# Computed effects of sequence edits on a nanobody against UPF0235 protein EA377_13595

Target, UPF0235 protein EA377_13595 from Phycisphaerae (possibly one domain of it): MQRQFSMRHRPGICLNREAGASWPYTEPMRIEADGEDVLLWIKAVPGASRDQVAGTVGARLKVRTSAPPEGGKANKAICNVIAAALGRKPREVSIESGATNPEKIIRIARATVDDVHQRLAEVGA

Starting nanobody, the first reference: QVQLQESGGGLVQAGGSLRLSCAASGSVISLGEVTWYRQAPGKQREWVATMSSSGNKLYASSVEGRFTLSRDNAKNTVYLQMNSLKPEDTAVYYCNLWLGGKDYWGQGTQVTVSS

Predicted complex (target, then binder):
């Protein structure tokens, strides 16, 4: 039986993982546990009048920024926007990889995949 | 269309080593982001390691210091060198390539670490 869920079920169970089947795919966002933390794959997209979470690009959460995402200038704003979306403090959200690249990996301290997935779904991501 | 082939899995005693390969059809491996995942029976998949297109490497805390990513662009292949293997590393290992807005997956290669 496929474990497909609405937002009211255990979010963050990546679909389906059927033993022996091809890897389940089609999650809107790649969110992975690492110990007690969570890693979140994002794509920063320039040109917005304000910083905001704005859907996905493939499996990456799209984060629109007012500053260029290359060179690191947008990093603090990106972490602040993500922290706000998750109901967390800015210091709990950091850049794990891609500090000077629009494709970044974000670490969220002391989090679960389910909670992050649910909170991002609630804000329309 | 891009296809991925994992290889290099097998049976090894604890403390041993294996090198997994993820070879892509076409000269595309350096253009995308390559990620290794693993899944043991009855468990959720687990992220293992990621190599960005620029060559930056990131490892799960459970494998850091024991596993090493490398890439051979001429062979269009990413490698995962797995040293100091433990029974807990037993799983099917999958390679993912993220390129051009799409995910490409291999079929997996079994790694079994006996005590």
């Amino acid at each position: 039986m496929q474990r497909q869920f609405s937002m009211r079920h255990r979010p963050g169970i990546c679909l389906n993982r059927e033993a022996g089947a091809s890897w389940p795919y089609t999650e809107p966002m790649r969110i992975e546990a690492d110990g007690e933390d969570v890693l979140l794959w994002i794509k920063a997209v320039p040109g917005a009048s304000r910083d905001q979470v704005a859907g996905t690009v493939g499996a990456r959460l799209k984060v629109r920024t007012s500053a260029p995402p290359e060179g690191g200038k947008a990093n603090k704003a990106i972490c602040n926007v993500i922290a706000a979306a998750l109901g967390r403090k800015p210091r709990e959200v950091s850049i794990e990889s891609g500090a000077t690249n629009p494709e970044k990996i974000i670490r969220i301290a002391r989090a679960t995949v389910d909670d992050v997935h649910q909170r991002l779904a609630e804000v329309g991501a | 269309q891009v296809q991925l082939q994992e290889s290099g899995g097998g049976l090894v005693q604890a403390g041993g080593s294996l090198r997994l390969s993820c070879a892509a059809s076409g000269s595309v491996i350096s253009l995308g982001e390559v990620t290794w995942y693993r899944q043991a029976p009855g468990k959720q998949r687990e992220w293992v390691a990621t190599m960005s297109s620029s060559g930056n490497k990131l490892y799960a805390s459970s494998v850091e210091g024991r596993f090493t990513l490398s890439r051979d662009n001429a062979k269009n292949t990413v490698y995962l060198q797995m040293n100091s293997l433990k029974p807990e590393d037993t799983a099917v290992y999958y390679c993912n390539l993220w390129l051009g807005g799409k995910d490409y997956w291999g079929q997996g290669t079994q790694v079994t670490v006996s005590s």

Every structure and binding outcome below is computed, not measured; plausible as they may be, they remain predictions. Binder residues are numbered sequentially along the chain.

The target site combines strand residues (E32, A33, D34, L39, W41, R60, E96, S97, I105) with loop residues (R30, G35, G58, A59). It offers positive charge at R30 and R60, negative charge at E32, D34 and E96, and nonpolar surface at L39, W41 and I105. In the starting model, binder E33 (CDR1) forms salt bridges with target R30 and R60 and a hydrogen bond to W41, while T35 hydrogen-bonds to R30. L58 (CDR2) lies against E96 and I105, and W98 (CDR3) covers G58. From the framework, Y37 and R45 engage E32, W47 spans E32, D34, L39 and W41, and S61 hydrogen-bonds to D34 through both backbone and side chain. R45, Y94 and W105 also reach W23.

1. The first variant combines T35E, L58H, N96Y and W98H. In the reference, T35 hydrogen-bonds to target R30, L58 lies against E96 and I105, N96 is only marginally near R30, and W98 covers G58. The predicted affinity of this variant, set against the running best, comes out behind. Its binding mode is not modelled reliably, so no new contacts can be described. H58 is more polar than leucine, a probable mismatch with I105, but the four edits are not separable. The reference stays unchanged.

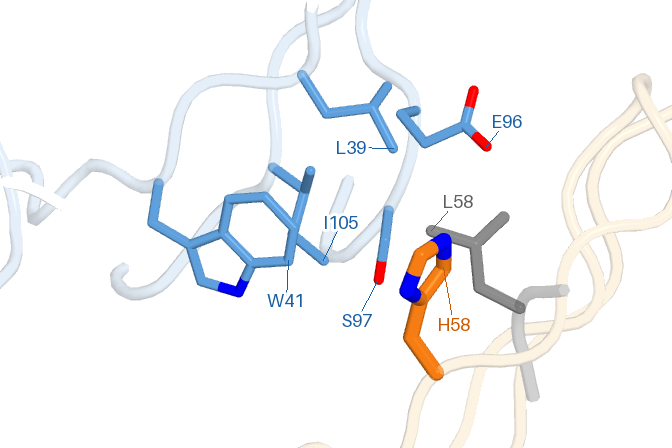
Close-up of L58H near target L39, W41, E96, S97 and I105, with the old side chain gray, the new one orange and target residues blue. The close-ups each come from a single predicted structure, whose polar contacts are dashed; the description keeps to bonds found in a majority of the models.

2. The next variant carries T50H and L58Q, both in CDR2. T50 sits at the margin of target W41; L58 contacts E96 and I105. Next to the running best, the T50H/L58Q variant is predicted to bind the target worse. The model gives no dependable placement for either new side chain. Polar Q58 probably suits the nonpolar face of I105 less well than leucine, though T50H may contribute. The reference is kept.

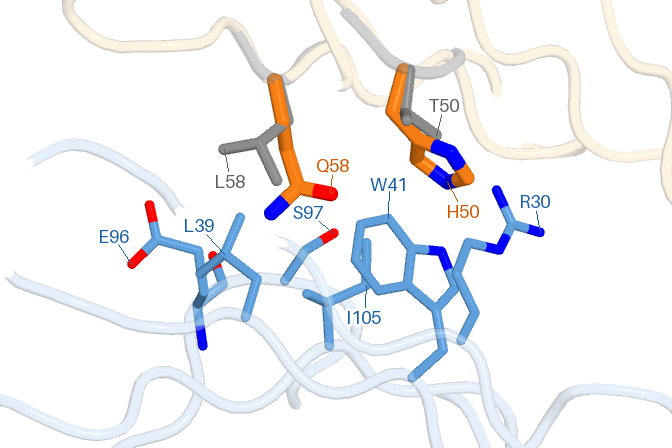
Close-up of T50H and L58Q, the variant laid onto the earlier design's pose, with target R30, L39, W41, E96, S97 and I105.

3. This variant brings together T35Y, T50I, L58F and W98I. The residues replaced are the R30 hydrogen-bonding T35, the marginal W41 neighbor T50, L58 against E96 and I105, and W98 over G58. Predicted binding to the target after these edits: reduced, tentatively. Where the new side chains settle is uncertain. I98 is smaller than tryptophan and can cover less surface, one likely cost among four simultaneous changes. None is carried forward.

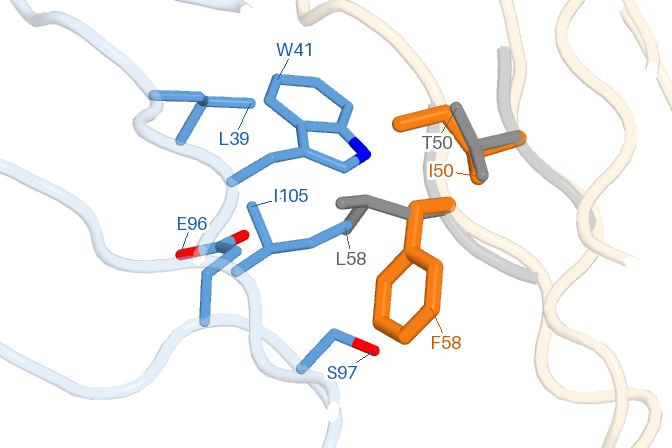
Close-up of T50I and L58F, the variant laid onto the earlier design's pose, with target L39, W41, E96, S97 and I105.

4. W98Y and G100Q alter CDR3. W98 covers target G58, whereas G100 has no lasting contact with the target. Predicted affinity of the binder for the target following W98Y/G100Q, with the running best as reference, decreases. The variant's pose is too uncertain to assign contacts. Tyrosine keeps an aromatic ring but is smaller than tryptophan, which may cost coverage; the added bulk of Q100 cannot be excluded as a cause. The reference remains as before.

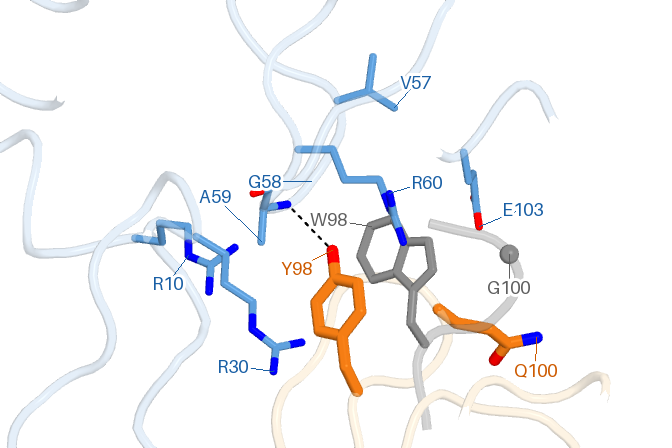
Close-up of W98Y and G100Q near target R10, R30, V57, G58, A59, R60 and E103.

5. G101A and D103S also fall in CDR3. G101 is marginally near target G58, and D103 is at the edge of R30 and A59. G101A/D103S leaves the predicted hold of the binder on the target, versus the running best, much tighter. The pose shifts: A101 stays near G58, S103 has no lasting contact, and unedited W98 now lies against E27 and R30. Exchanging the charged D103 for a smaller, neutral residue may help W98 settle there, but the edits are not tested apart. Both are carried forward into the reference.

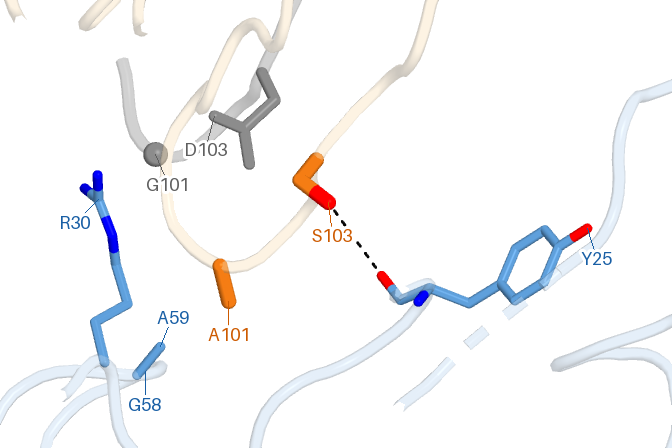
Close-up of G101A and D103S near target Y25, R30, G58 and A59.

6. T50S and L58A shorten two CDR2 side chains. T50 is peripheral to target W41, and L58 rests on E96 and I105. The T50S/L58A variant's predicted affinity for the target decreases sharply. In a different pose, S50 is loosely near R30, W41 and I105, and A58 makes only slight contact with S97 and I105. The loss of nonpolar bulk at position 58 is a likely contributor. The reference is unchanged.

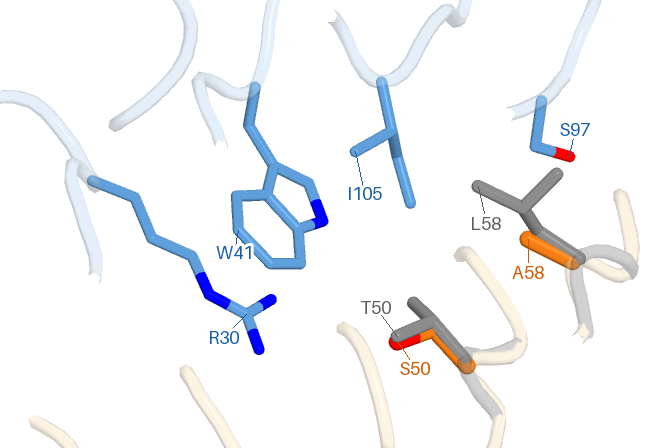
Close-up of T50S and L58A, the old binder laid onto the new pose, with target R30, W41, S97 and I105.

7. Here T35R, T50Y, L58D and S103R are combined. T35 hydrogen-bonds to target R30, T50 is marginal to W41, L58 contacts E96 and I105, and S103 has no lasting contact. The predicted affinity of this variant, set against the running best, comes out far behind. No trustworthy arrangement of the new side chains emerges. D58 would bring negative charge toward E96, a plausible source of repulsion, though the other edits may matter as much. All four are dropped.

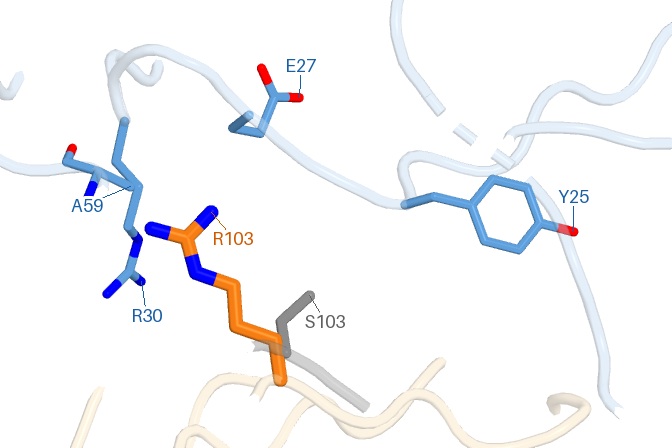
Close-up of S103R, the variant laid onto the earlier design's pose, with target Y25, E27, R30 and A59.

8. This variant contains T50D, L58Y, W98Y and S103R. T50 is marginal to target W41, L58 covers E96 and I105, W98 lies against E27, R30 and A59, and S103 is free of lasting contacts. Next to the running best, it is predicted to bind the target far worse. In a different pose, Y58 still rests on S97 and I105, but D50, Y98 and R103 hold nothing on the target. The lost coverage by residue 98 probably matters, without being isolated. The reference is retained.

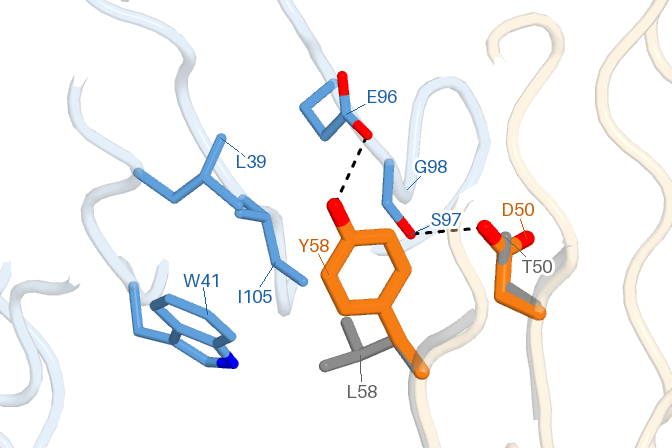
Close-up of T50D and L58Y, the old binder laid onto the new pose, with target L39, W41, E96, S97, G98 and I105.

9. E33D, K57P, A101G and S103D are made together; the last two restore starting residues. E33 bridges target R30 and R60 and hydrogen-bonds to W41, A101 is marginal to G58, and K57 and S103 lack lasting contacts. Predicted binding to the target after these edits: strongly reduced, tentatively. D33 keeps only the R60 salt bridge and approaches like-charged E103. D103 touches T26, G101 stays near G58, P57 remains free, and W98 loses E27 and R30. The shorter acid at 33 is one plausible cause. Nothing is carried forward.

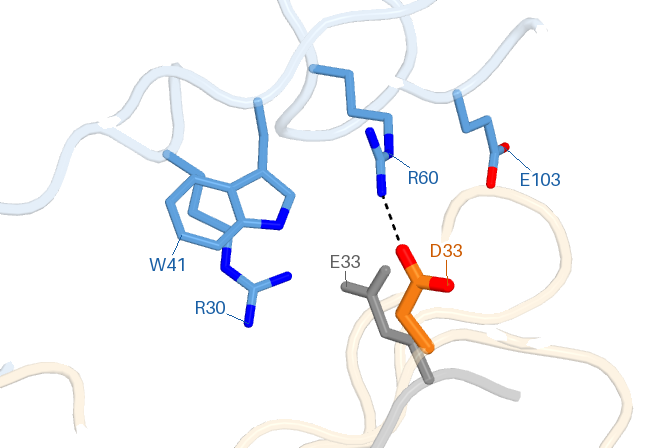
Close-up of E33D near target R30, W41, R60 and E103.

10. E33D, K57P and A101G recur, now with L99R. E33 engages target R30, R60 and W41; A101 is marginal to G58; K57 and L99 have no lasting contacts. Predicted affinity of the binder for the target following these edits, with the running best as reference, decreases. The pose differs, with D33 bridging both arginines but losing W41. G101 moves to the edge of E27 and P28, while P57 and R99 stay free. Aspartate's shorter reach may explain the missing W41 bond, not necessarily the whole loss. The reference stands.

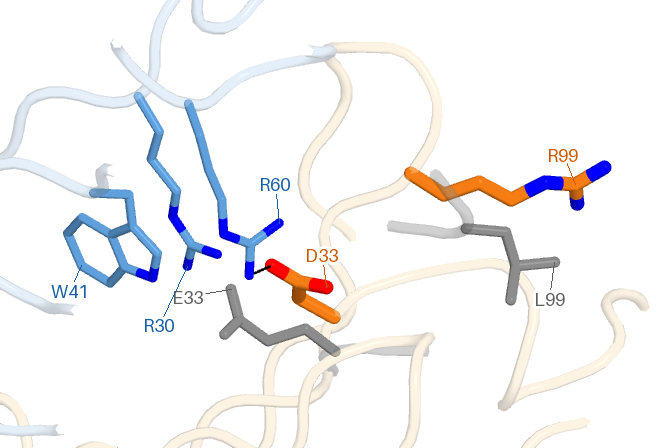
Close-up of E33D and L99R near target R30, W41 and R60.

11. T50F, L58E, A101D and S103N form the next variant. T50 is peripheral to target W41, L58 lies on E96 and I105, A101 is near G58, and S103 makes no lasting contact. This set leaves the predicted hold of the binder on the target, versus the running best, much looser. The modelled placement is unreliable. E58 would set a negative charge near E96, a likely penalty, but the other three changes prevent a firm assignment. The reference does not change.

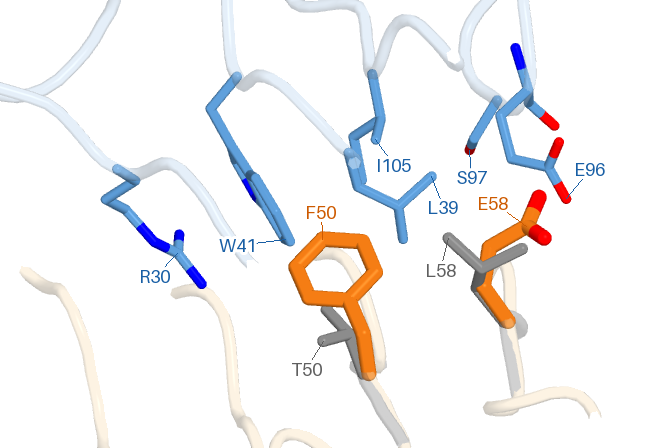
Close-up of T50F and L58E, the variant laid onto the earlier design's pose, with target R30, L39, W41, E96, S97 and I105.

12. E33Q, L58F, W98F and S103V are introduced together. E33 bridges target R30 and R60 and bonds to W41; L58 covers E96 and I105; W98 covers E27, R30 and A59; S103 is free. This variant's predicted affinity for the target decreases sharply. In a different pose, the Q33 side chain hydrogen-bonds to the backbone of E96, G98 and A99 and touches S97 and A99. F58 covers L39, E96, S97 and I105, F98 meets A99, and V103 meets T100. Neutral Q33 cannot replace the salt bridges, a probable loss despite these new contacts. The reference is kept.

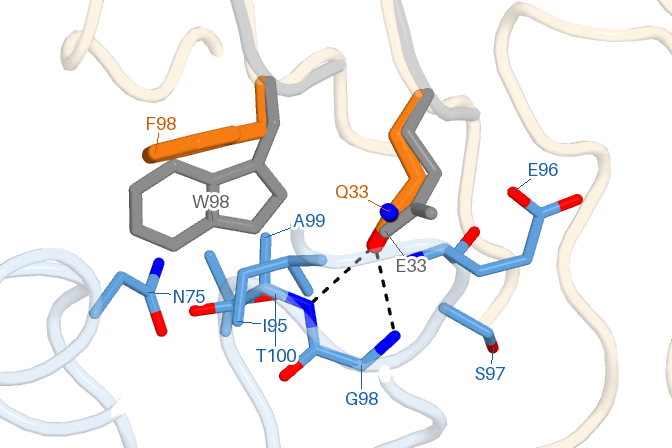
Close-up of E33Q and W98F, the old binder laid onto the new pose, with target N75, I95, E96, S97, G98, A99 and T100.

13. E33Y, T35Q, L58I and W98F come next. They replace the acid facing target R30 and R60, the hydrogen bond from T35 to R30, the L58 contact with E96 and I105, and W98 against E27, R30 and A59. The predicted affinity of this variant, set against the running best, comes out far behind. Its contacts cannot be read with any assurance. Y33 lacks the negative charge needed to pair with the arginines, a likely but unisolated cost. The edits are not retained.

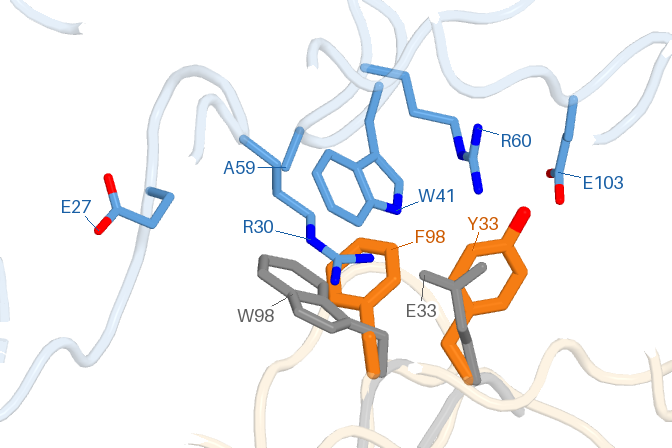
Close-up of E33Y and W98F, the variant laid onto the earlier design's pose, with target E27, R30, W41, A59, R60 and E103.

14. G100N and K102E change two CDR3 residues that have no lasting target contacts. Next to the running best, the G100N/K102E variant is predicted to bind the target worse. N100 and E102 also remain free, but the pose shifts: E33 loses its hydrogen bond to W41 and nears E103, while W47 exchanges E32 and D34 for E96 and S97. Repulsion between E33 and E103 may contribute; which edit causes the shift is unresolved. The reference is unchanged.

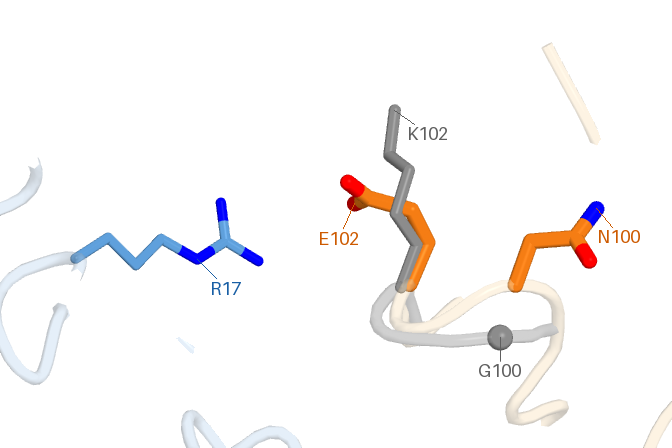
Close-up of G100N and K102E, the old binder laid onto the new pose, with target R17.

15. W98Y is paired with G100N. W98 lies against target E27, R30 and A59, and G100 has no lasting contact. Predicted binding to the target after W98Y/G100N: strongly reduced, tentatively. In a different pose, Y98 keeps only A59, and N100 is marginally near E27. The smaller aromatic ring probably covers less of the site, although G100N is not excluded as a contributor. Neither edit enters the reference.

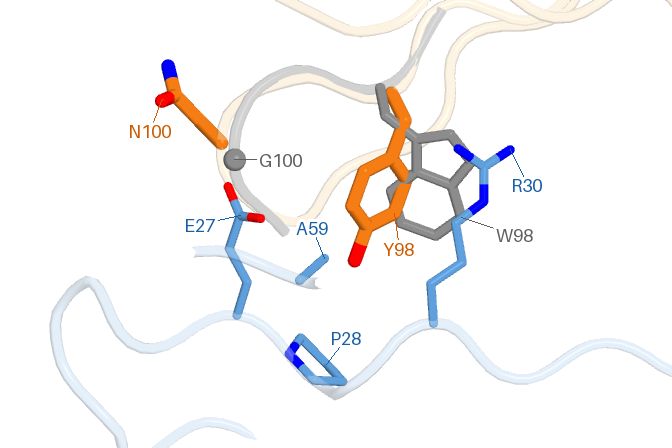
Close-up of W98Y and G100N, the old binder laid onto the new pose, with target E27, P28, R30 and A59.

16. E33M and L58V are tested together. E33 forms salt bridges with target R30 and R60 and a hydrogen bond to W41; L58 rests on E96 and I105. Predicted affinity of the binder for the target following E33M/L58V, with the running best as reference, decreases greatly. The new side chains have no dependable placement. Uncharged M33 cannot form salt bridges, which is a likely cost, while the smaller V58 may add to it. The reference remains in place.

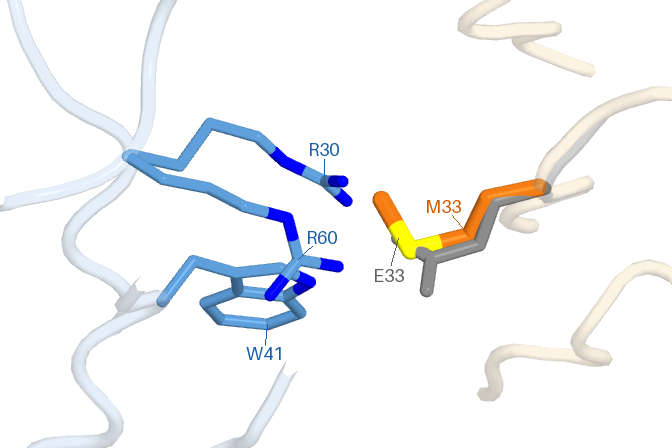
Close-up of E33M, the variant laid onto the earlier design's pose, with target R30, W41 and R60.

17. L31T, S52P, K57P and K102E alter positions without lasting target contacts. This set leaves the predicted hold of the binder on the target, versus the running best, tighter. The pose shifts, bringing P52 to the margin of S97 and L58 into contact with S97 as well. T31, P57 and E102 remain free. The added contact by L58 may help, but the contacts do not show which edit is responsible. All four are carried forward into the reference.

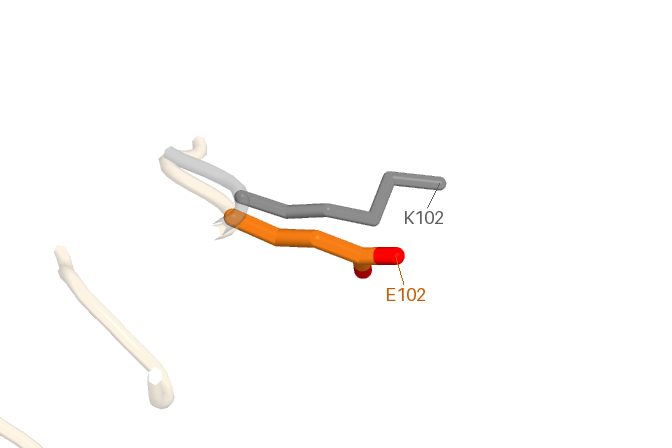
Close-up of K102E, with no target residue close enough to be drawn.

18. E33D, T50G, P52V and S54F are combined. E33 engages target R30, R60 and W41, T50 is marginal to W41, P52 is marginal to S97, and S54 hydrogen-bonds to N101. This variant's predicted affinity for the target decreases sharply. D33 keeps only R30, G50 is free, V52 nears W41 and I105, and F54 rests on N101. The shifted W47 gains W41 but loses D34, and A101 meets G58. Losing polar links at 33 and 54 is a plausible cause, not a proven one. The reference is retained.

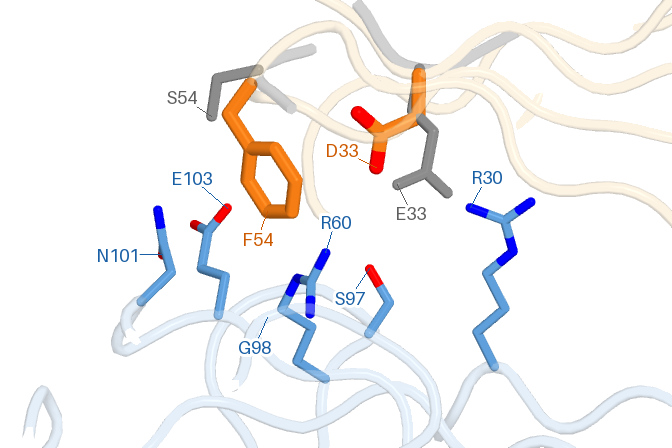
Close-up of E33D and S54F, the old binder laid onto the new pose, with target R30, R60, S97, G98, N101 and E103.

19. L58F and Y59W enlarge neighboring CDR2 side chains. L58 covers target E96, S97 and I105, while Y59 is marginally near D34. The predicted affinity of the L58F/Y59W variant, set against the running best, comes out far behind. Neither new side chain can be placed reliably, so contacts do not explain the result. Added bulk is a possible cause. The reference is unchanged.

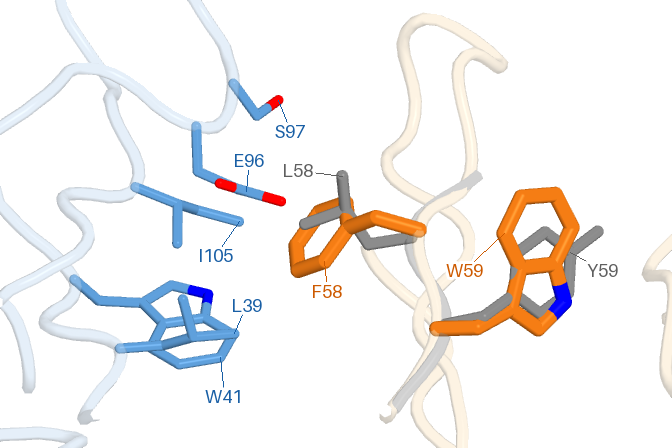
Close-up of L58F and Y59W, the variant laid onto the earlier design's pose, with target L39, W41, E96, S97 and I105.

The overall best is therefore the reference carrying G101A, D103S, L31T, S52P, K57P and K102E, predicted to bind far better than the starting nanobody.

Final nanobody: QVQLQESGGGLVQAGGSLRLSCAASGSVISTGEVTWYRQAPGKQREWVATMPSSGNPLYASSVEGRFTLSRDNAKNTVYLQMNSLKPEDTAVYYCNLWLGAESYWGQGTQVTVSS

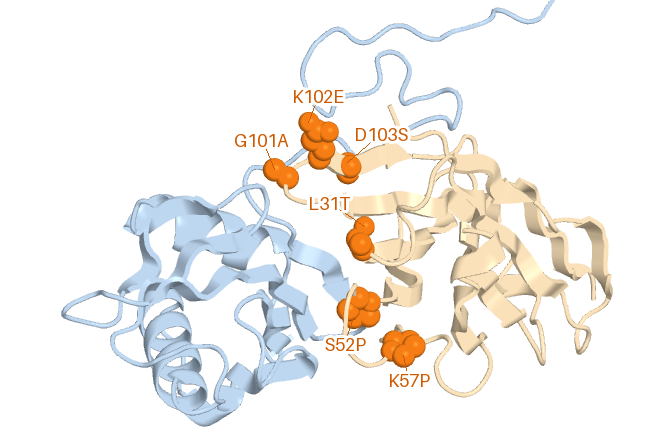
The whole final complex, with the target pale blue, the binder pale orange and the side chains that differ from the start as orange spheres.

**What this target wants from a binder**

The predictions favor a long acidic side chain at binder position 33, where glutamate pairs with target R30 and R60 and also reaches W41. Aspartate keeps part of this pairing but loses W41 in every variant tried; neutral Q, Y and M also accompany losses. At position 58, they favor leucine against E96, S97 and I105. Smaller, polar, acidic and aromatic replacements all fall behind, as do isoleucine and valine, but always beside other edits.

At position 98, the predictions favor tryptophan, resting in the final model on R30 and A59; H, I, Y and F all appear in weaker variants. Small, neutral A101 and S103 suit the neighboring loop as a pair. T35 and S54 supply hydrogen bonds to R30 and N101, and bulky or charged substitutes there are best approached with caution. T50 is also best kept, though even small replacements appear in losing sets, so size alone is no guide.

The framework contributes Y37 and R45 at E32, W47 across E32, D34 and L39, and S61 at D34. These are untested but worth preserving. Edits away from the contacts depend on their company: K57P and K102E each occur in both weaker and stronger variants. The advice is to keep the charged and nonpolar anchors, avoid acids facing E96, and test single edits before assigning credit.